# Fitting a helical minibinder to a DUF493 domain

A surface made of helix, strand and loop poses a mixed chemical problem: nonpolar side chains need cover, while charged groups and exposed backbone need partners to replace the water they lose. The site considered here lies on a DUF493 domain-containing protein from Acidithiobacillaceae, and the binder is a 64-residue miniprotein.

Target sequence: MKTETRQADDFPHLHHVKVIGQHADLLGAVREAVEPHAPDLPESAFALRPSSQGQYLSVTISLEIQNEAQLLNIYTAVKAVDGVILCL

Starting binder: GPSFDDDFDALIERLISYQQAFEAIIREYRRRRGGDDDDDDEEATRLIILFQIALNRFFPPRLP

Predicted starting complex, target first:
Amino acid sequence: MKTETRQADDFPHLHHVKVIGQHADLLGAVREAVEPHAPDLPESAFALRPSSQGQYLSVTISLEIQNEAQLLNIYTAVKAVDGVILCL
Amino acid sequence: GPSFDDDFDALIERLISYQQAFEAIIREYRRRRGGDDDDDDEEATRLIILFQIALNRFFPPRLP
Repeated sequence: MKTETRQADDFPHLHHVKVIGQHADLLGAVREAVEPHAPDLPESAFALRPSSQGQYLSVTISLEIQNEAQLLNIYTAVKAVDGVILCL
Repeated sequence: GPSFDDDFDALIERLISYQQAFEAIIREYRRRRGGDDDDDDEEATRLIILFQIALNRFFPPRLP
């Protein structure tokens, strides 16, 4: 029961934030939202794809998270983007 | 039968519904504890985000 301090909770670590939404420029909007909290991410850190039937767009943000505050700030920022429906 | 791609969109729809229900439950719980001000909305949002971060570990990461 005391395994809450597993490796996935240690920082820094690689994290893959998934942002699902319906926005004409979801990638651009998400990139702008993330920039203040993780500046200088390369374009390759962001992957855009449509969902299987094209109803949604998915942006995956792959980055090395330095601390819990950064992770929370990123989720807060992307969740606030217009057209974002789901974050995972 | 439907492909995995078809099932993925259906999964997204289900997750959206669960998130909306979860958000409504948390906001109602906070409201009934006597929270009718804006501070309770911020705390509810934080709890929802922590839940989503925890869920991330149960979904396999996908590379682009």

Every structure and outcome below is computed from a predicted interface, and none is measured. Each design applies swaps to the incumbent, the best binder so far, and is compared with it. Swaps are always in the binder, and target residues are identified as such.

## Design 1: D9S and N56T

With D9S and N56T, predicted affinity falls. In the starting binder, D9 hydrogen-bonds to the target's S51–Q53 loop, and N56 to the backbone of target H16 and L88. The shorter replacements may lack the reach, but the variant cannot be placed reliably, and neither swap can be blamed alone.

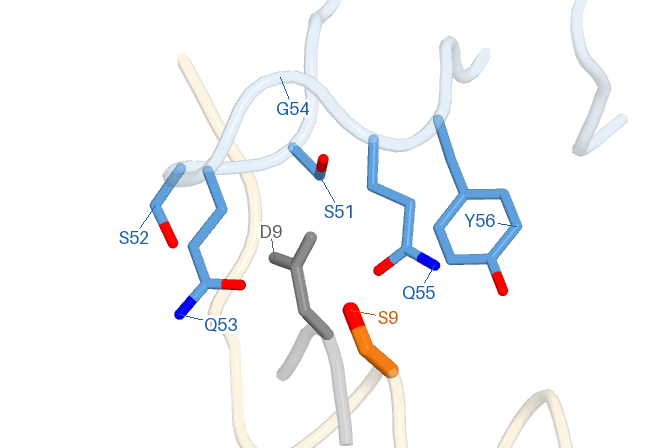
D9S beside target S51 through Y56, with the old side chain gray, the new one orange and target residues blue. Here and below, any dashes link polar atoms that lie close in one sampled model; the text goes by what most predictions agree on, which may be fewer bonds.

## Design 2: E13A and P64Q

E13A with P64Q reduces predicted binding. Binder E13 lies against target Y56 and hydrogen-bonds to it, whereas binder P64 has no lasting contact. Losing that bond is a plausible cause, though the new complex is too uncertain to show it.

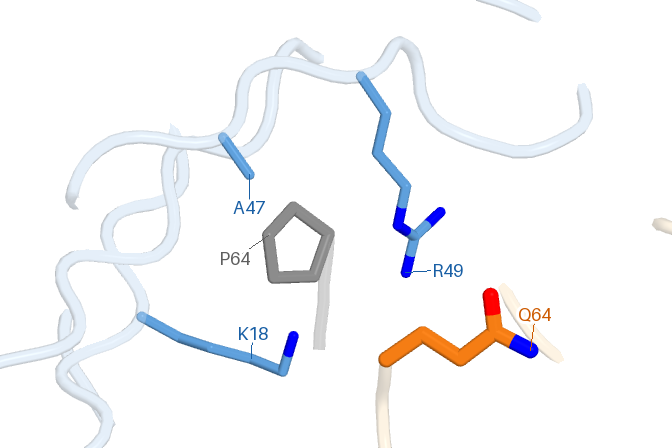
P64Q near target K18, A47 and R49, with the variant laid onto the earlier pose.

## Design 3: Q19F, I48W and N56E

Computed binding goes down sharply with Q19F, I48W and N56E. Phenylalanine cannot reproduce the hydrogen bond from binder Q19 to the backbone of target I85, and a charged glutamate at 56 has no side-chain hydrogen to donate. Binder I48 only grazes target K79. With no dependable structure for the variant, these remain possible explanations.

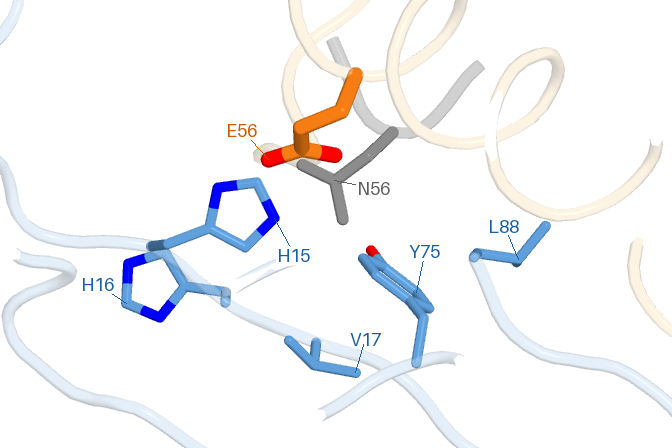
N56E among target H15, H16, V17, Y75 and L88.

## Design 4: I12S, E13R and N56H

I12S, E13R and N56H are expected to hurt badly. Binder I12 rests against target I20 and Y56, and serine offers little nonpolar surface in its place. The hydrogen-bonding residues at 13 and 56 change too, so the damage may be shared. No clear binding geometry emerges.

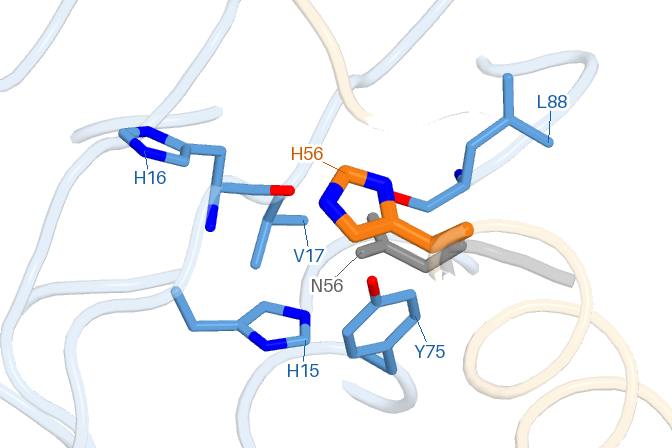
N56H beside target H15, H16 and L88.

## Design 5: I16M, I53N and N56M

Predicted affinity falls steeply with I16M, I53N and N56M. Binder I16 sits against target Y56, I85 and L86, and binder I53 against target L71 and Y75. The variant's placement is unresolved, but asparagine probably suits that nonpolar patch poorly, and methionine at 56 cannot replace an amide's hydrogen bonds.

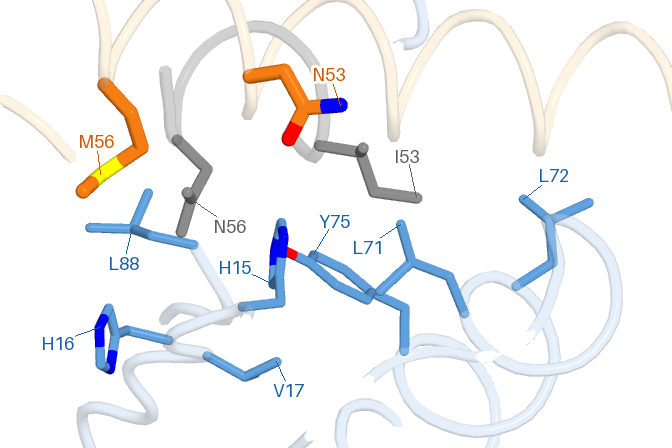
N56M and I53N near target H15, H16, L71, Y75 and L88.

## Design 6: D6L, L50A and P64G

D6L, L50A and P64G leave predicted binding essentially unchanged. Binder position 50 loses contact with target L72, and position 6 no longer brushes target S52. In the binder's tail, the G64 backbone bonds to target R49 and L63 meets target K18. Gains may offset losses, or all may be minor.

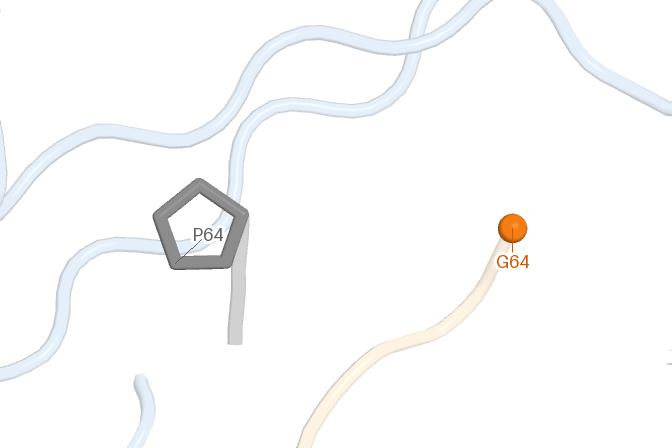
P64G, with the old binder laid onto the new pose and no target residue close enough to draw.

## Design 7: L15Y, R57N and R62W

Computed binding holds about level with L15Y, R57N and R62W. The larger Y15 reaches target L88 as well as L86, but binder E13 and I16 stop resting against target Y56. Binder N57 only skims target Q7, and W62 finds no steady partner, so the added aromatic bulk brings no evident net benefit.

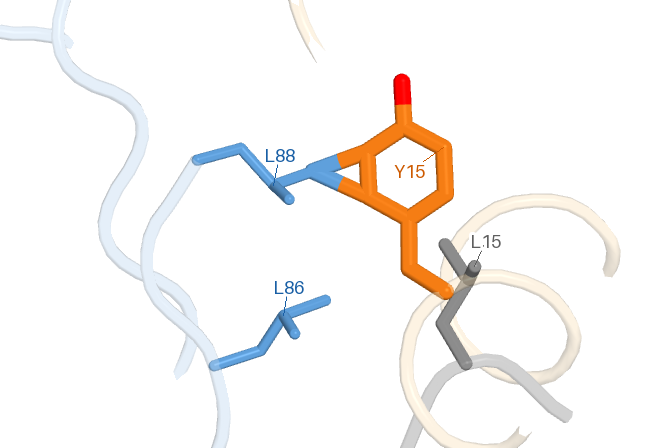
L15Y beside target L86 and L88.

## Design 8: D5T, D9T and R62T

D5T, D9T and R62T are computed to be roughly neutral. Binder positions 5 and 9 give up their hydrogen bonds to the target loop, while T62 hardly reaches target R49. There may be compensation, since binder T9 settles against target Y56 and binder D6 bonds to target S52. Aspartate at 9 is therefore replaceable in this setting.

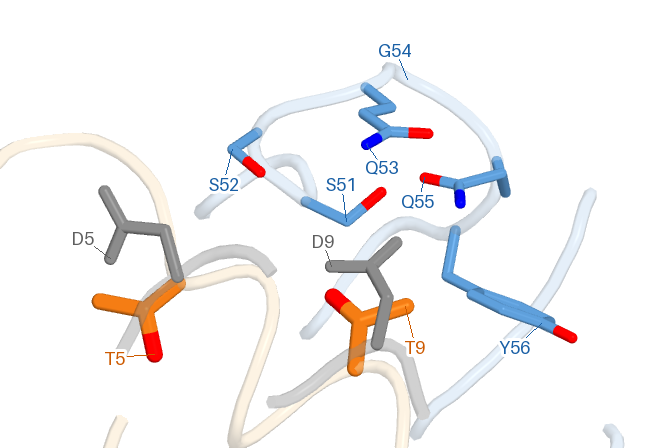
D9T and D5T along target S51 through Y56.

## Design 9: G1P, E13A and P61N

G1P, E13A and P61N lower predicted affinity. Binder G1 has no steady contact to lose, while binder P61 leans on target H16. The variant has no trustworthy placement. E13A has now appeared in two setbacks, which suggests that the bond to target Y56 matters, although neither design isolates it.

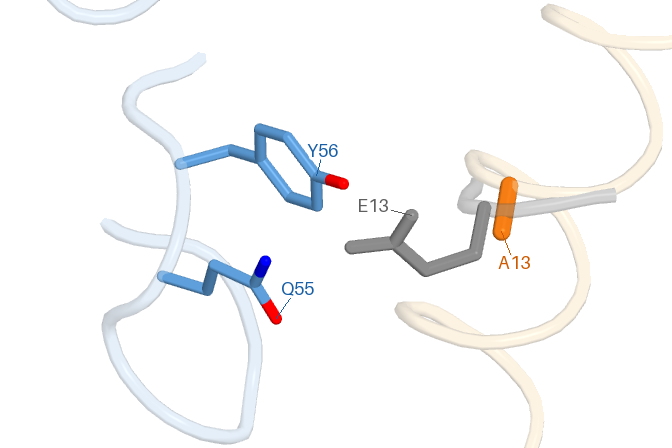
E13A next to target Q55 and Y56.

## Design 10: N56Y and P61S

Predicted binding is reduced by N56Y and P61S. Both original residues touch target H16. Tyrosine may be too bulky where asparagine meets the target backbone, and serine offers less surface than proline, but the modelled complex is too uncertain to test either idea.

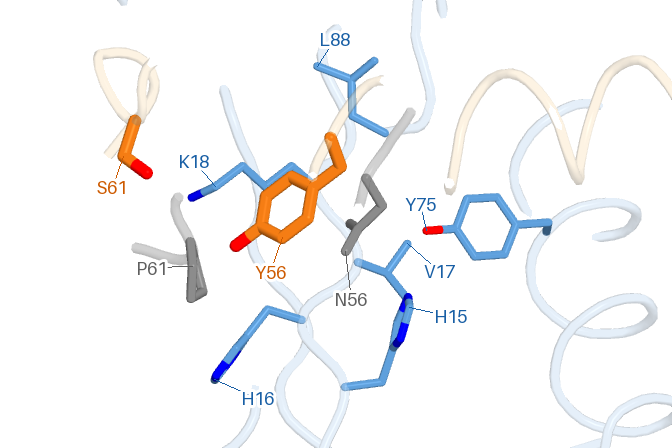
N56Y and P61S around target H15, H16, K18 and L88.

## Design 11: D6E, D9T and R62S

With D6E, D9T and R62S, predicted affinity barely moves. Binder T9 again trades the loop hydrogen bonds for contact with target Y56, and position 6 again supplies a bond, this time from E6 to target Q53. Binder S62 has no regular partner. The starting binder remains the incumbent.

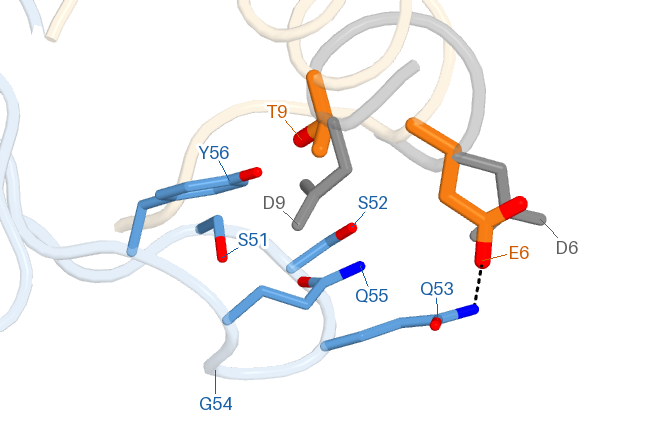
D9T and D6E beside target S51 through Y56.

## Design 12: D6E, F8E and N56K

With D6E, F8E and N56K, predicted affinity rises greatly. Where binder F8 only brushes target S52, E8 forms a salt bridge with target R49, lies against target S51 and hydrogen-bonds with target S52. A carboxylate appears well matched to this cationic, polar corner.

Binder K56, still a hydrogen-bond donor, keeps the bond to the backbone of target H16 and rests on target L88. Binder E6 has no stable contact, and P61 leaves target H16. Glutamate 8 shows the clearest new chemistry, but the credit belongs to the set. All three swaps carry forward in the new incumbent.

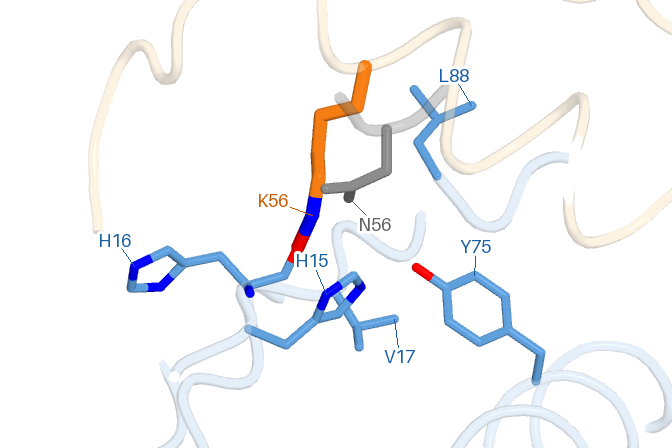
N56K among target H15, H16, V17, Y75 and L88.

## Design 13: E23W and L63Y

E23W and L63Y make little difference to computed binding. Binder E23, salt-bridged to target K79 at the start, only grazes it in the incumbent, and tryptophan does the same. Position 63 exchanges contact with target R49 for a bond from its own backbone to target K18. Neither swap is kept.

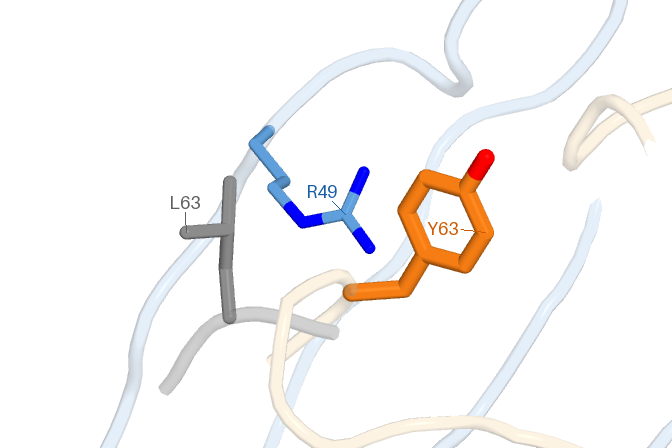
L63Y near target R49, with the old binder laid onto the new pose.

## Design 14: D5E and Q52N

Predicted binding is improved by D5E and Q52N. The contacts do not readily explain why. Position 5 has no steady partner before or after, and the shorter N52 loses a bond to the backbone of target C87. Binder D9 gains contact with target Y56, while binder L15 and I53 part from target L86 and L71, respectively. Both swaps join the incumbent.

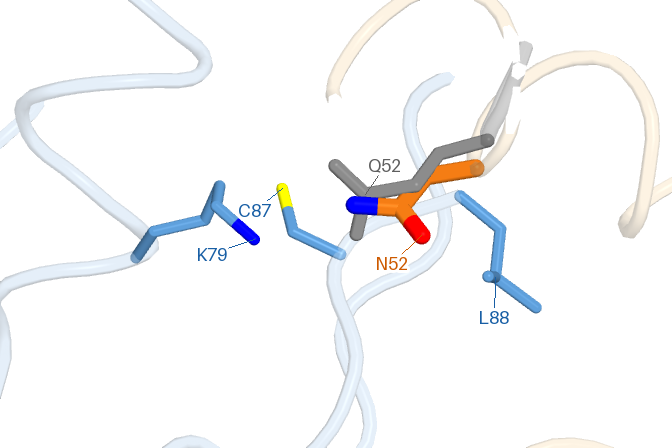
Q52N beside target K79, C87 and L88.

## Design 15: E8F, F51I and K56N

E8F, F51I and K56N are computed to be strongly unfavorable. Restoring phenylalanine removes the salt bridge to target R49 and position 8's loop bonds, and binder D9 loses its hold on target Q55 and Y56. Binder N56 still bonds to the backbone of target H16 and L88, and position 51 stays out of steady contact, so suspicion falls mainly on position 8.

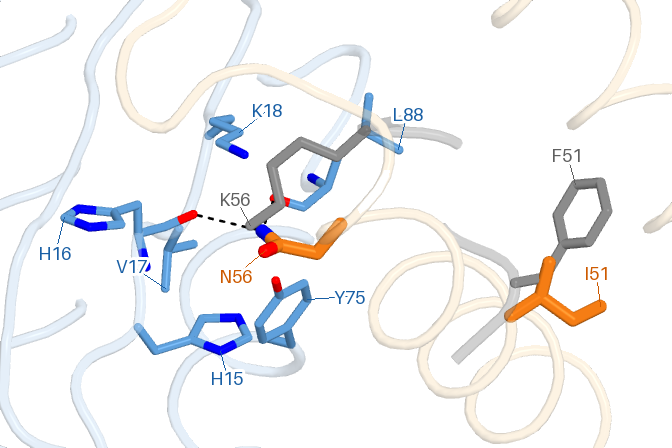
K56N and F51I with target H15, H16, K18 and L88.

## Design 16: E8F and K56N

E8F and K56N by themselves also send computed binding far down, so the loss does not require F51I. The same loop contacts vanish, while binder N56 again satisfies the target backbone. The pair E8 and K56 thus matters even with E6 retained. The contacts point toward E8, but the two are not tested separately.

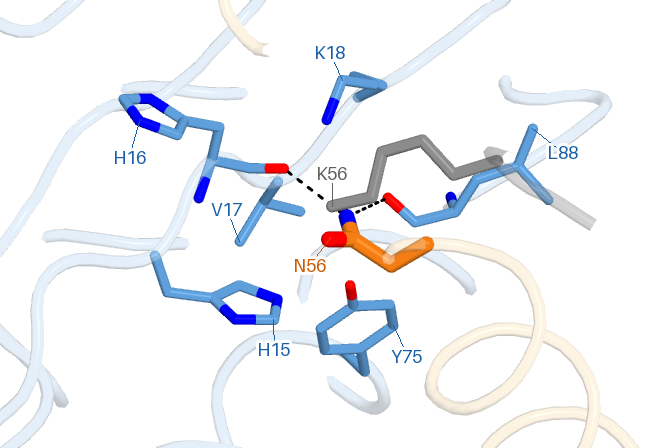
K56N near target H15, H16, K18 and L88.

## Design 17: T45D, I49S and I53K

Predicted affinity falls heavily with T45D, I49S and I53K. In the incumbent, I49 covers target L72 and Y75, I53 meets target H15 and Y75, and T45 skims target T76. Polar and charged replacements probably spoil this largely hydrophobic seam, although no reliable arrangement is obtained for the variant.

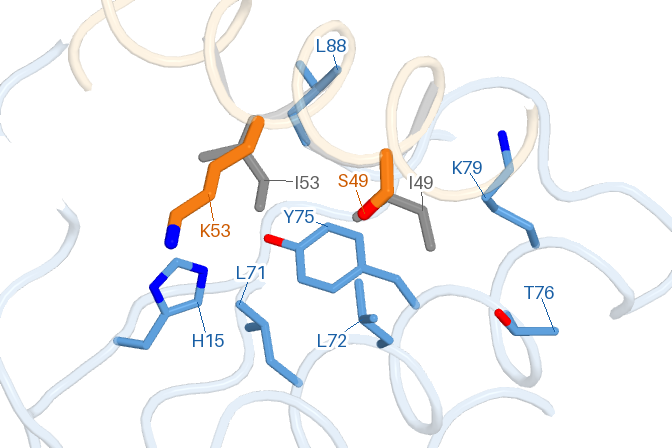
I53K and I49S near target H15, L72, Y75 and T76, with the variant laid onto the earlier pose.

## Design 18: R46A and F59K

R46A and F59K are expected to hurt a great deal. Binder R46 forms a salt bridge with target E68 and lies along target L72, while binder F59 rests on target K18 and L88. Neither replacement holds a steady contact. Alanine lacks both charge and reach, and lysine may be repelled by target K18; either loss could dominate.

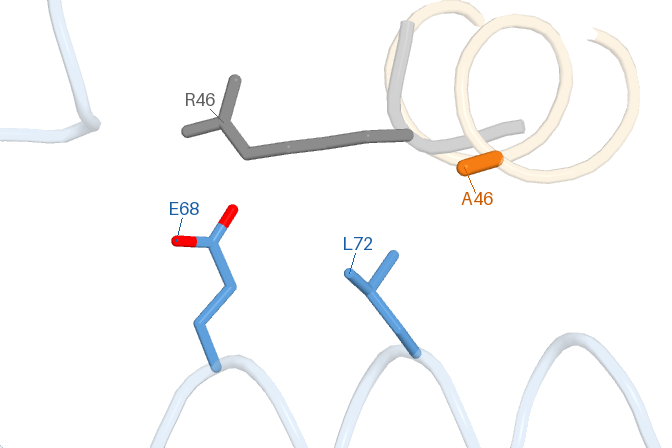
R46A beside target E68 and L72.

## Design 19: D7N, D9E and I53W

Computed binding goes down markedly with D7N, D9E and I53W. Binder W53 keeps contact with target H15 but loses target Y75, perhaps because its ring fits poorly. The longer E9 still bonds to the target loop, in a shifted pattern, and binder E8's bonding to target S52 rearranges. Position 7 loses only glancing contacts. The cause cannot be assigned to one swap.

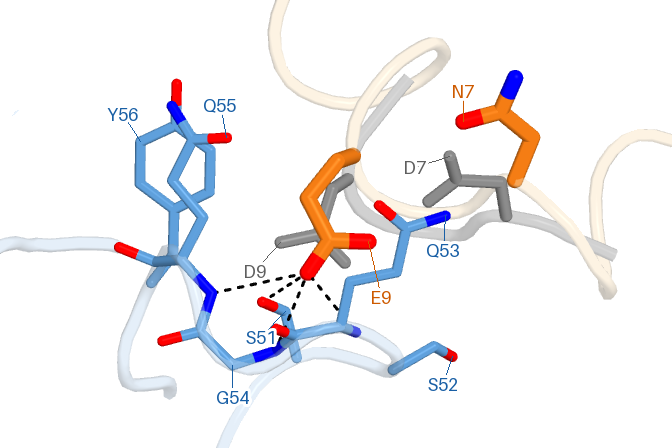
D9E and D7N along target S51 through Y56.

## The resulting binder

The best overall is design 14, which carries D5E, D6E, F8E, Q52N and N56K. Its predicted binding is far better than the starting binder's, and its interface is modelled with confidence.

Final sequence: GPSFEEDEDALIERLISYQQAFEAIIREYRRRRGGDDDDDDEEATRLIILFNIALKRFFPPRLP

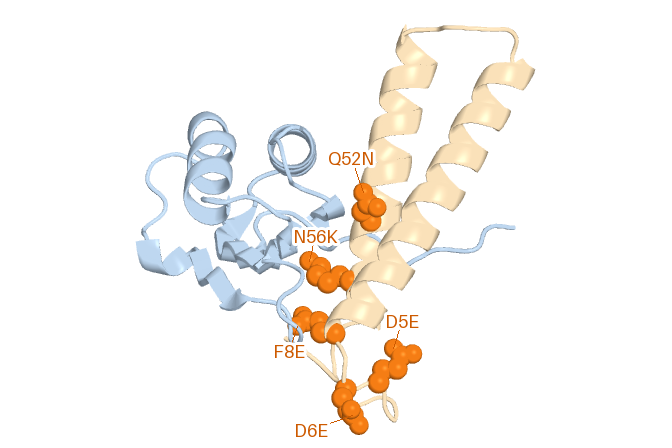
The whole final complex, with the target pale blue, the binder pale orange and side chains that differ from the start as orange spheres.

## What this target wants from a binder

At target R49 and the neighboring loop, the predictions favor acidic hydrogen-bond acceptors: glutamate at binder position 8, with aspartate at 9, though threonine at 9 is tolerated in the starting background. They favor E8 together with lysine at 56, a slender donor that reaches the backbone of target H16 and L88. Asparagine makes those bonds too, whereas every other residue tried at 56 accompanies reduced predicted binding, always alongside other swaps.

The modelled core uses aliphatic side chains, with binder I12 and I16 against target I20, Y56, I85 and L86, and binder I49 and I53 around target Y75. Around that core, the predictions support keeping hydrogen-bonding residues at binder 13 and 19, arginine at 46 opposite target E68, and phenylalanine at 59 against target K18 and L88.

They argue against polar or charged residues at binder 12, 49 and 53, tryptophan at 53, and a return to phenylalanine at 8, although each warning rests on combined swaps. Binder positions 6, 23 and 62 appear more forgiving.